The starting design is a 115-residue nanobody (VHH) directed at a FeS cluster biogenesis domain-containing protein from Brochothrix.

Target sequence: MNITMSQAVVDSLCVGATTKVITLYYTYESLNSCSCSDAGLFILSCSNAPLAPYDRPLKRSYPPVFTNVFSLTFMEEEMVLTRDSASGRLILSGQSGILSPNVKVLTHN

Starting nanobody: QLQLVESGGGLVQAGGSMRLSCAASRNTRLGVMGWHRQAPGKQRELVAKILPYGTYYADSVKGRFTISRDNTKNTVYLQMNSLKVEDTAVYYCAAADVEVERIYWGQGTQVTVSS

Co-folded model of the target and the binder:
Amino acid sequence: MNITMSQAVVDSLCVGATTKVITLYYTYESLNSCSCSDAGLFILSCSNAPLAPYDRPLKRSYPPVFTNVFSLTFMEEEMVLTRDSASGRLILSGQSGILSPNVKVLTHN
Amino acid sequence: QLQLVESGGGLVQAGGSMRLSCAASRNTRLGVMGWHRQAPGKQRELVAKILPYGTYYADSVKGRFTISRDNTKNTVYLQMNSLKVEDTAVYYCAAADVEVERIYWGQGTQVTVSS
Repeated sequence: MNITMSQAVVDSLCVGATTKVITLYYTYESLNSCSCSDAGLFILSCSNAPLAPYDRPLKRSYPPVFTNVFSLTFMEEEMVLTRDSASGRLILSGQSGILSPNVKVLTHN
Repeated sequence: QLQLVESGGGLVQAGGSMRLSCAASRNTRLGVMGWHRQAPGKQRELVAKILPYGTYYADSVKGRFTISRDNTKNTVYLQMNSLKVEDTAVYYCAAADVEVERIYWGQGTQVTVSS
């Protein structure tokens, strides 16, 4: 599985930090949602070092992007990460179209 | 605990059609449902899956297979057209339950395509 993002997108992530790795994963967001409306969402974490237990690399990514086995079921062979100019939202897209219209970014201190 | 029950497999001649069904035992937060297959002596491979915003097909089945889901029945279907001998495999239903972050598998159904 591959993920592509432009240098402009990379530069816009985790502003003010030296990001060495990205962790991209899908999880149930019940921690934030009281409506119980959605199955889950993609989360993007920027860090200086890999986060355990995310040990599954996505190919041809810069910076390196890691995930886990569960999140791979929500991904496609060819993916693109873009920033929507109208909303400012981070969008994950695949061969079938949009995989996530709003990727949540977490910044580690 | 989630159970997946496949049905619809069997013997079919090349060029024929077949429809597989997979029913989930309860209504849970199933974010992805799909089909994998394993031919004799080969690794299990993804065939098709339904994601929250779209569908995915392996290149070997694009244009011949169609995956669909009935959310009211927690059931996924695989319509297989223009079947080839190379499609002969055990077909497994899979579902990702987002709430518990687990992948569940069916027992498999044999599909045999004869020439």

All structures and binding effects described here are computed, not measured. Numbering is sequential along each chain and follows no antibody scheme.

The nanobody sits over a helical stretch of the target bearing F70, T73 and F74. Binder V32, L51, P52, A96 and V98 surround target F74, while binder K49 hydrogen-bonds to the target backbone beside it. On one flank, CDR3 reaches the target strand from Y26 to Y28. On the other, CDR2 meets target loop residues E76, L99 and P101. This design is the first template, meaning the best design so far, on which a variant is built and against which it is judged.

## Variant 1: K49W/D97V

K49W/D97V is predicted to diminish binding greatly. In the template, binder K49 hydrogen-bonds to the backbone of target T73 and M75, whereas binder D97 only grazes target F70. The variant cannot be placed reliably on the target. A bulky indole is probably a poor replacement for an amine that reaches backbone carbonyls, though either substitution could contribute.

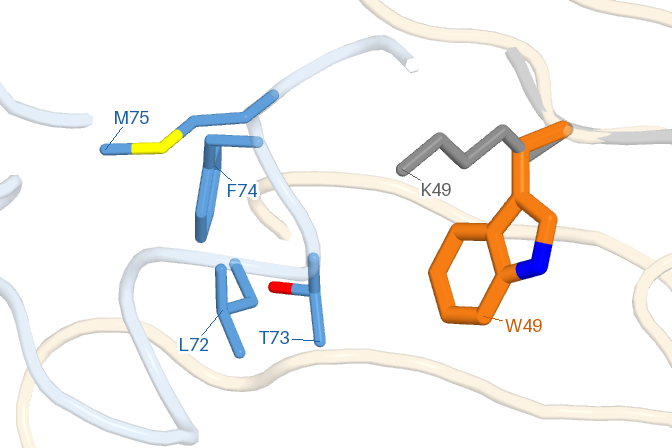
K49W laid onto the template's pose near target L72 to M75, with the old side chain gray, the new one orange and target residues blue. These views use one predicted model apiece and draw its polar contacts as dashes; the text counts only contacts that most of the models share.

## Variant 2: L51T/D97S

The predicted effect of L51T/D97S is negative. Binder L51, in CDR2, rests against target F74, and D97, in CDR3, is peripheral. The variant's position is uncertain, so its contacts are unknown. The shorter, more polar threonine may cover the aromatic ring less well, but its effect is not separated from the serine's.

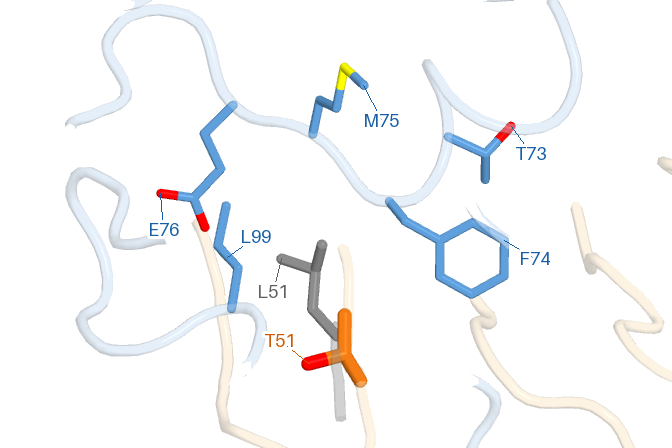
L51T with target T73 to E76 and L99.

## Variant 3: T55I

T55I brings a large predicted gain, and this variant becomes the template. Binder T55 lies at the CDR2 edge of the interface, brushing target E76 and S96, and isoleucine keeps only the faint contact with S96. The side chain stays β-branched while becoming larger and nonpolar, but the contacts do not explain so large an effect.

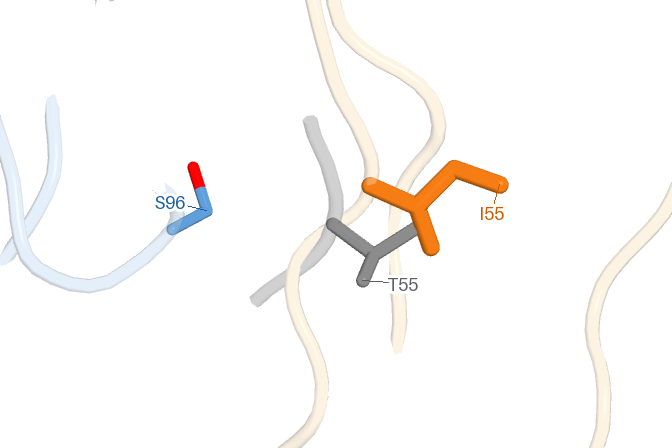
T55I beside target S96.

## Variant 4: I55T/I103Y

The calculation strongly disfavors I55T/I103Y. It undoes the preceding gain and replaces a CDR3 isoleucine that lies against target F70 and T73. No dependable binding geometry emerges. Since the starting design has a defined interface with T55, the tyrosine probably adds trouble of its own, perhaps by crowding the helix.

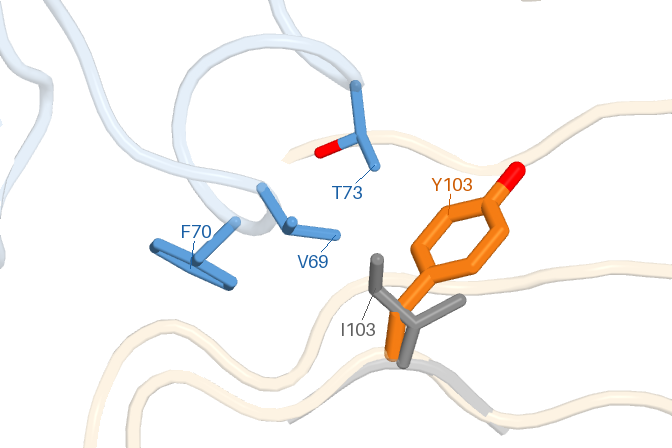
I103Y with target V69, F70 and T73.

## Variant 5: R29K/P52M

R29K/P52M is predicted to destabilize the complex severely. In the template, binder R29 leans on target Y28 and hydrogen-bonds to it, while binder P52 meets target F74. The variant has no trustworthy placement. Lysine retains the charge in CDR1, whereas methionine replaces a compact ring in CDR2 with a flexible chain. The latter is the larger chemical change, but the pair cannot show which matters.

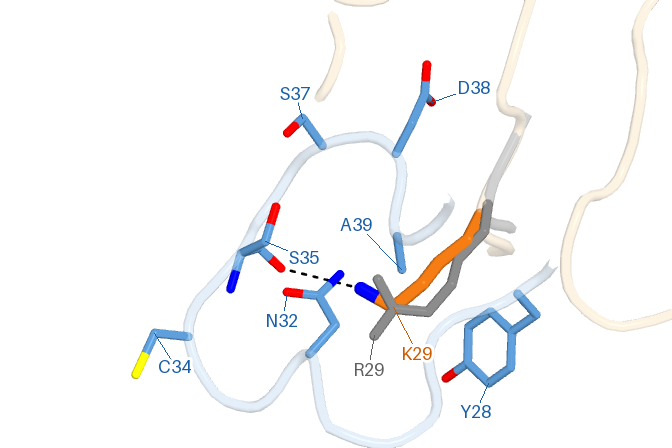
R29K among target residues including Y28, S37, D38 and A39.

## Variant 6: P52W

P52W alone gives a large predicted loss. The binder proline next to target F74 is gone, and the tryptophan's contacts cannot be established. Proline restricts the backbone and takes little room, so this site probably needs its shape, its small size or both. That reading also fits the methionine in variant 5.

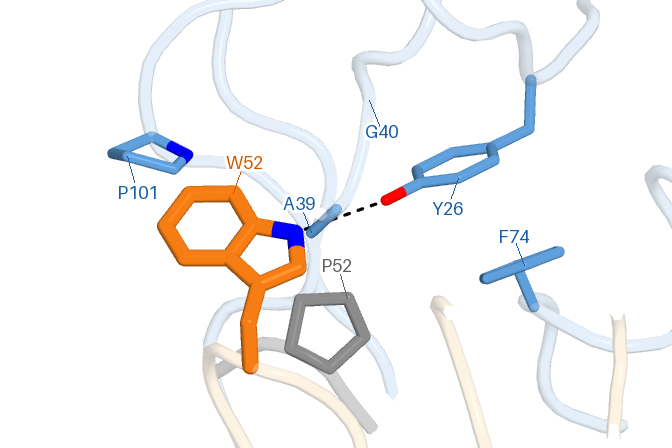
P52W with target Y26, A39, G40, F74 and P101.

## Variant 7: L30F/D97M

L30F/D97M is predicted to boost binding, and both substitutions join T55I in the template. Binder L30, in CDR1, has no consistent target contact, while F30 just reaches target D38. Binder M97 skims target F70 as the aspartate does. Meanwhile, binder R29 loses its hydrogen bond and packing with target Y28. Removing a charge near an aromatic surface might help, but the contacts offer no clear explanation, and neither substitution can be credited alone.

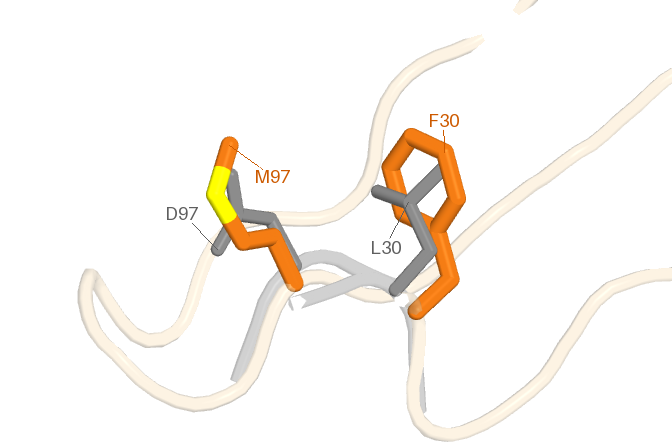
L30F and D97M, with no target residue close enough to be drawn.

## Variant 8: I55L

I55L is disfavored by the calculation, so isoleucine stays. Both side chains make only glancing contact with target S96, which leaves the difference unexplained. Because they are isomers, nonpolar bulk alone seems insufficient, and the result with threonine suggests that β-branching alone is too. Binder position 55 may need the two together.

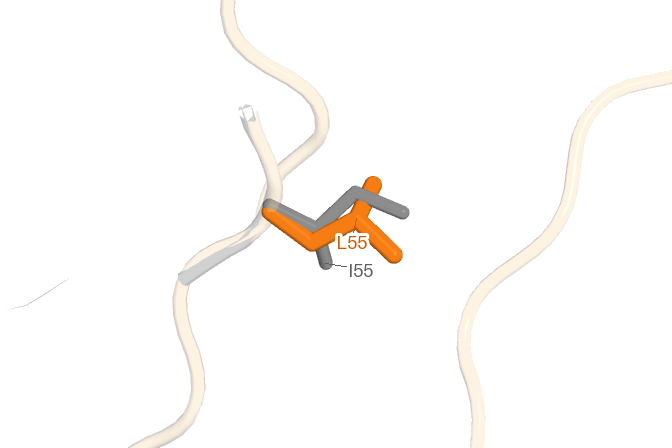
I55L, with no target residue near enough to appear.

## Variant 9: L51R/R102E

For L51R/R102E, the predicted effect is strongly negative. Binder L51 contacts target F74 and E76 in this template, and binder R102, in CDR3, lies at the fringe of target F70. Arginine at 51 could in principle pair with target E76, but the modelled complex is too uncertain to support that. A long, charged side chain beside target F74 may be costly, as may the charge reversal in CDR3.

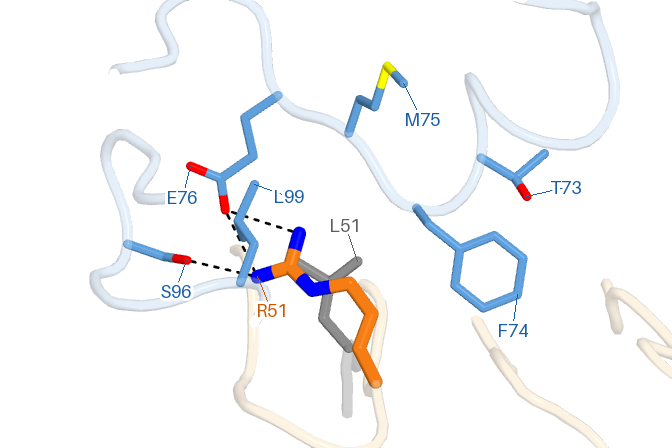
L51R with target T73 to E76, S96 and L99.

## Variant 10: F30I/V98Y

A large predicted loss follows from F30I/V98Y. Binder F30 has only a light contact with target D38, but V98 nestles among the rings of target Y26, Y28 and F74. The variant finds no well-defined position. Tyrosine is plausibly too large for the space that valine fills, although a cost from F30I cannot be excluded.

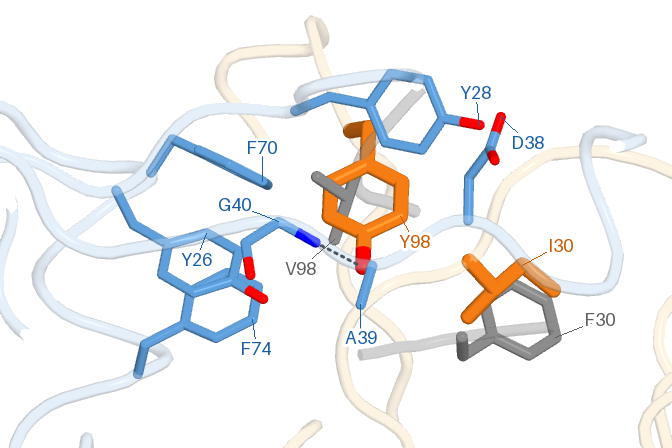
F30I and V98Y with target residues including Y26, Y28, D38, F70 and F74.

## Variant 11: I55T/I103Y

On the template that now carries F30 and M97, I55T/I103Y is again predicted to diminish binding sharply. Here binder I103 lies against target V69 and F70, and binder I55 still grazes target S96. As in variant 4, the new contacts cannot be read with confidence. The intervening substitutions evidently do not make this pair tolerable.

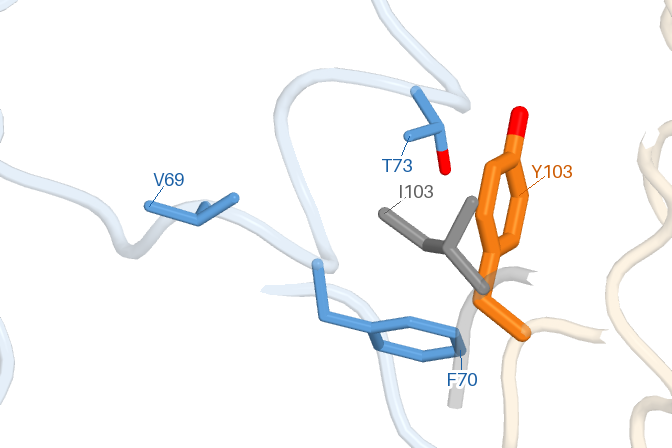
I103Y beside target V69, F70 and T73.

## Variant 12: V32Q/K49L

V32Q/K49L is heavily disfavored by the calculation. In the template, binder V32 covers target T73 and F74, and K49 bonds to the backbone of target T73 and M75. No reliable arrangement is found for the variant. Either change could be responsible, since glutamine brings a polar amide to a largely nonpolar contact and leucine's side chain cannot donate hydrogen bonds. Together with variant 1, the result suggests keeping the lysine.

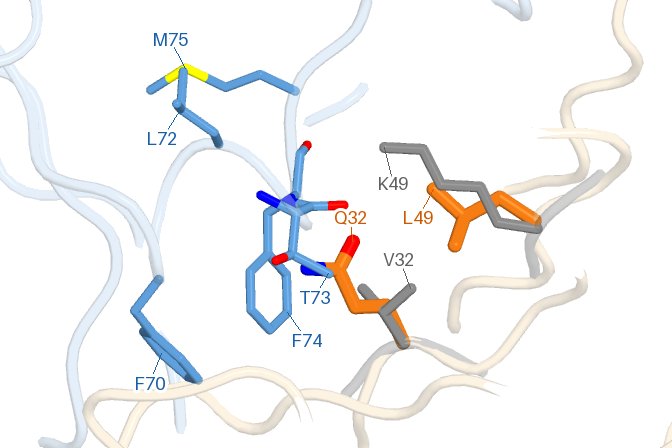
V32Q and K49L laid onto the template's pose, with target F70 and L72 to M75.

## Variant 13: R29P/L51Q

R29P/L51Q is predicted to destabilize the complex greatly. Binder R29 rests on target S37 in the template, whereas P29 scarcely reaches target D38. Binder Q51 trades leucine's packing against target F74 and E76 for a hydrogen bond to E76. Nearby, binder P52 loses contact with target F74, and binder Y53 gains contact with target L99. The new interactions seem not to repay the reduced cover on F74, which fits the threonine and arginine variants at position 51. Proline may also distort CDR1.

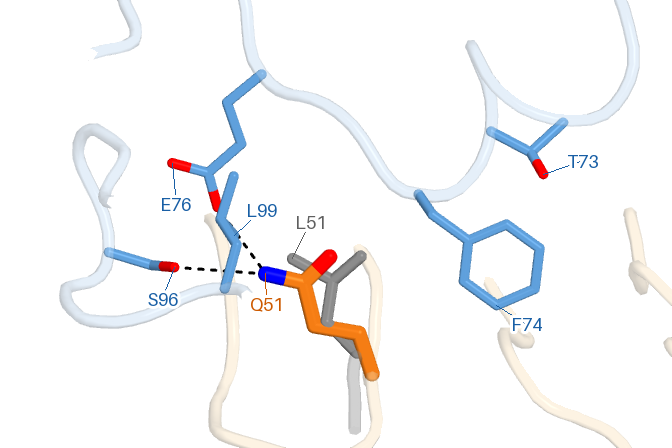
L51Q with target T73, F74, E76, S96 and L99.

## Variant 14: V98Y/E99M

The predicted effect of V98Y/E99M is very negative. Both original CDR3 residues lie against target Y28, with V98 also meeting target Y26 and F74. Where their replacements would sit is unresolved. V98Y is shared with variant 10, which strengthens the inference that this aromatic cluster has little spare room, though neither variant isolates it.

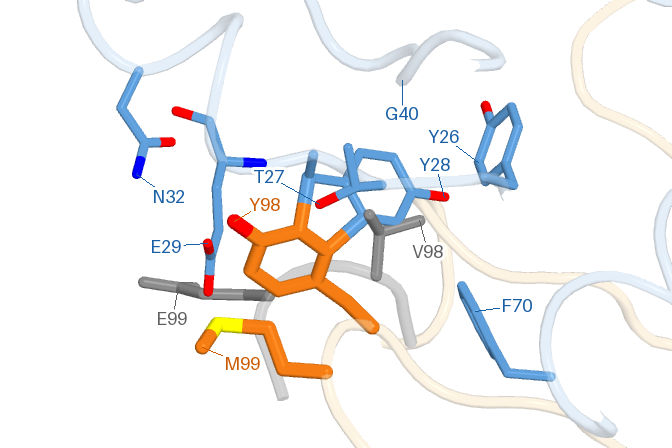
V98Y and E99M with target residues including Y26, T27, Y28 and F70.

## Variant 15: Y53S

Y53S is predicted to diminish binding by a wide margin. The binder tyrosine, in CDR2, lies across target S100 and P101, and without it the nanobody cannot be positioned with confidence. Aromatic rings stack well against proline, and serine is probably too short to supply that surface. With only one substitution, the loss can be assigned to this position.

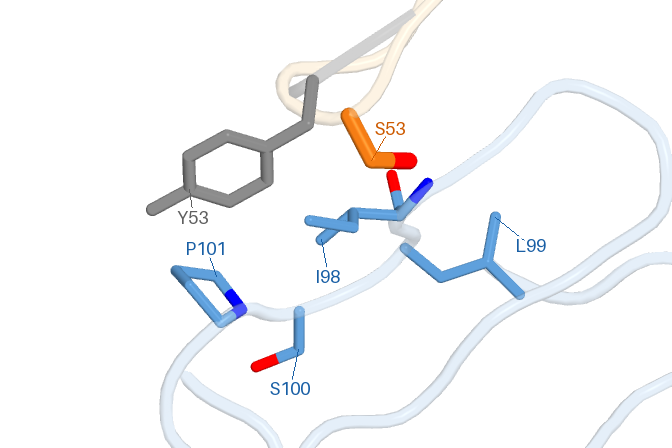
Y53S laid onto the template's pose, with target I98 to P101.

## Variant 16: T28G/R29K

The calculation favors T28G/R29K, and both substitutions enter the template. Binder position 28 has no lasting target contact as either threonine or glycine. Binder K29 lies against target Y28 and A39, replacing arginine's contact with target S37. Binder E101 also gains a hydrogen bond to the backbone of target Y28, while binder L51 loses contact with target E76. Glycine may let CDR1 adjust so that lysine reaches the strand, but the gain belongs to the pair. Lysine's acceptance here points further toward P52M as the problem in variant 5.

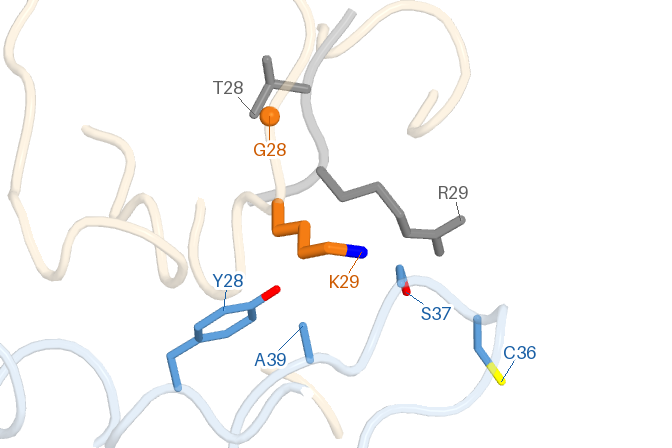
T28G and R29K with target Y28, C36, S37 and A39.

## Variant 17: R102E

R102E leaves predicted binding essentially unchanged, and the template keeps its arginine. Either side chain merely brushes target F70, so charge appears to matter little at this binder position. Although the templates differ, this suggests that L51R accounts for the loss in variant 9.

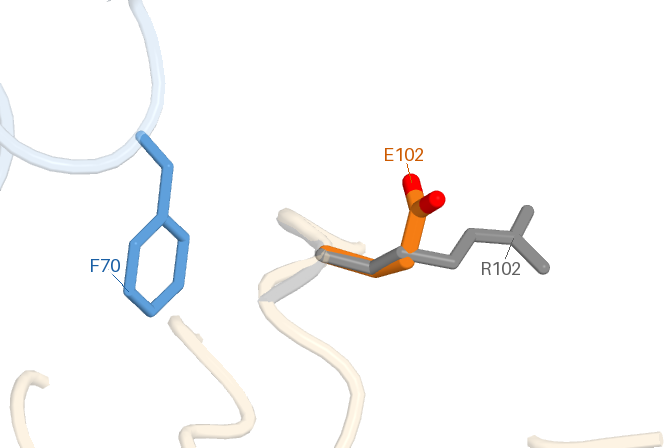
R102E beside target F70.

## The resulting design

The best design overall is variant 16, which differs from the start by T28G/R29K/L30F/T55I/D97M. It is predicted to bind far better than the starting design, and its interface is modelled with confidence.

Final sequence: QLQLVESGGGLVQAGGSMRLSCAASRNGKFGVMGWHRQAPGKQRELVAKILPYGIYYADSVKGRFTISRDNTKNTVYLQMNSLKVEDTAVYYCAAAMVEVERIYWGQGTQVTVSS

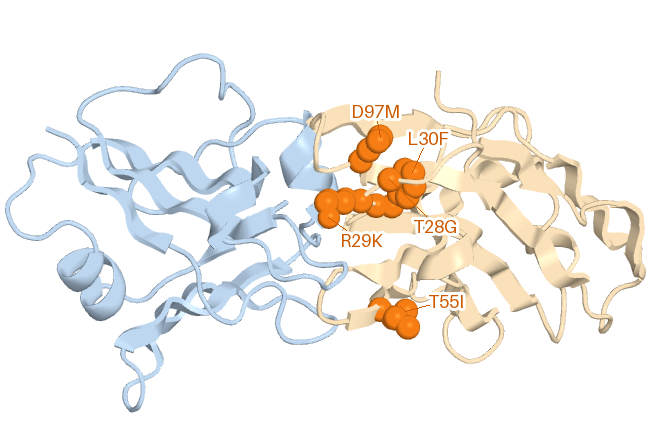
The whole final complex, with the target pale blue, the binder pale orange and the side chains that differ from the start as orange spheres.

## What the target wants

The predictions favor compact, nonpolar side chains around the target's helical patch. Binder V32, L51, P52, A96 and V98 enclose target F74, with V98 also fitting against target Y26 and Y28, while binder I103 covers target V69 and F70. Around this core, the favored design places hydrogen-bonding groups: binder K49 reaches the backbone of target T73 and M75, and binder E101 reaches target T27 and the backbone of Y28. Binder Y53 supplies an aromatic ring against target S100 and P101, plus a hydrogen bond to target D38. Single substitutions support P52 and Y53 directly, whereas the case for the others rests on paired substitutions or on contacts alone.

The predicted gains come from the rim. They favor isoleucine at binder position 55, F30 together with M97, and G28 together with K29, even though most of these residues have little direct contact with the target. Binder position 102 accepts either arginine or glutamate.

The calculations argue against polar or charged replacements at binder positions 32 and 51, larger side chains at 52, 98 and 103, loss of the amine at 49, and loss of the ring at 53. They favor keeping target F74 closely covered, even where giving up some of that cover would offer a new hydrogen bond.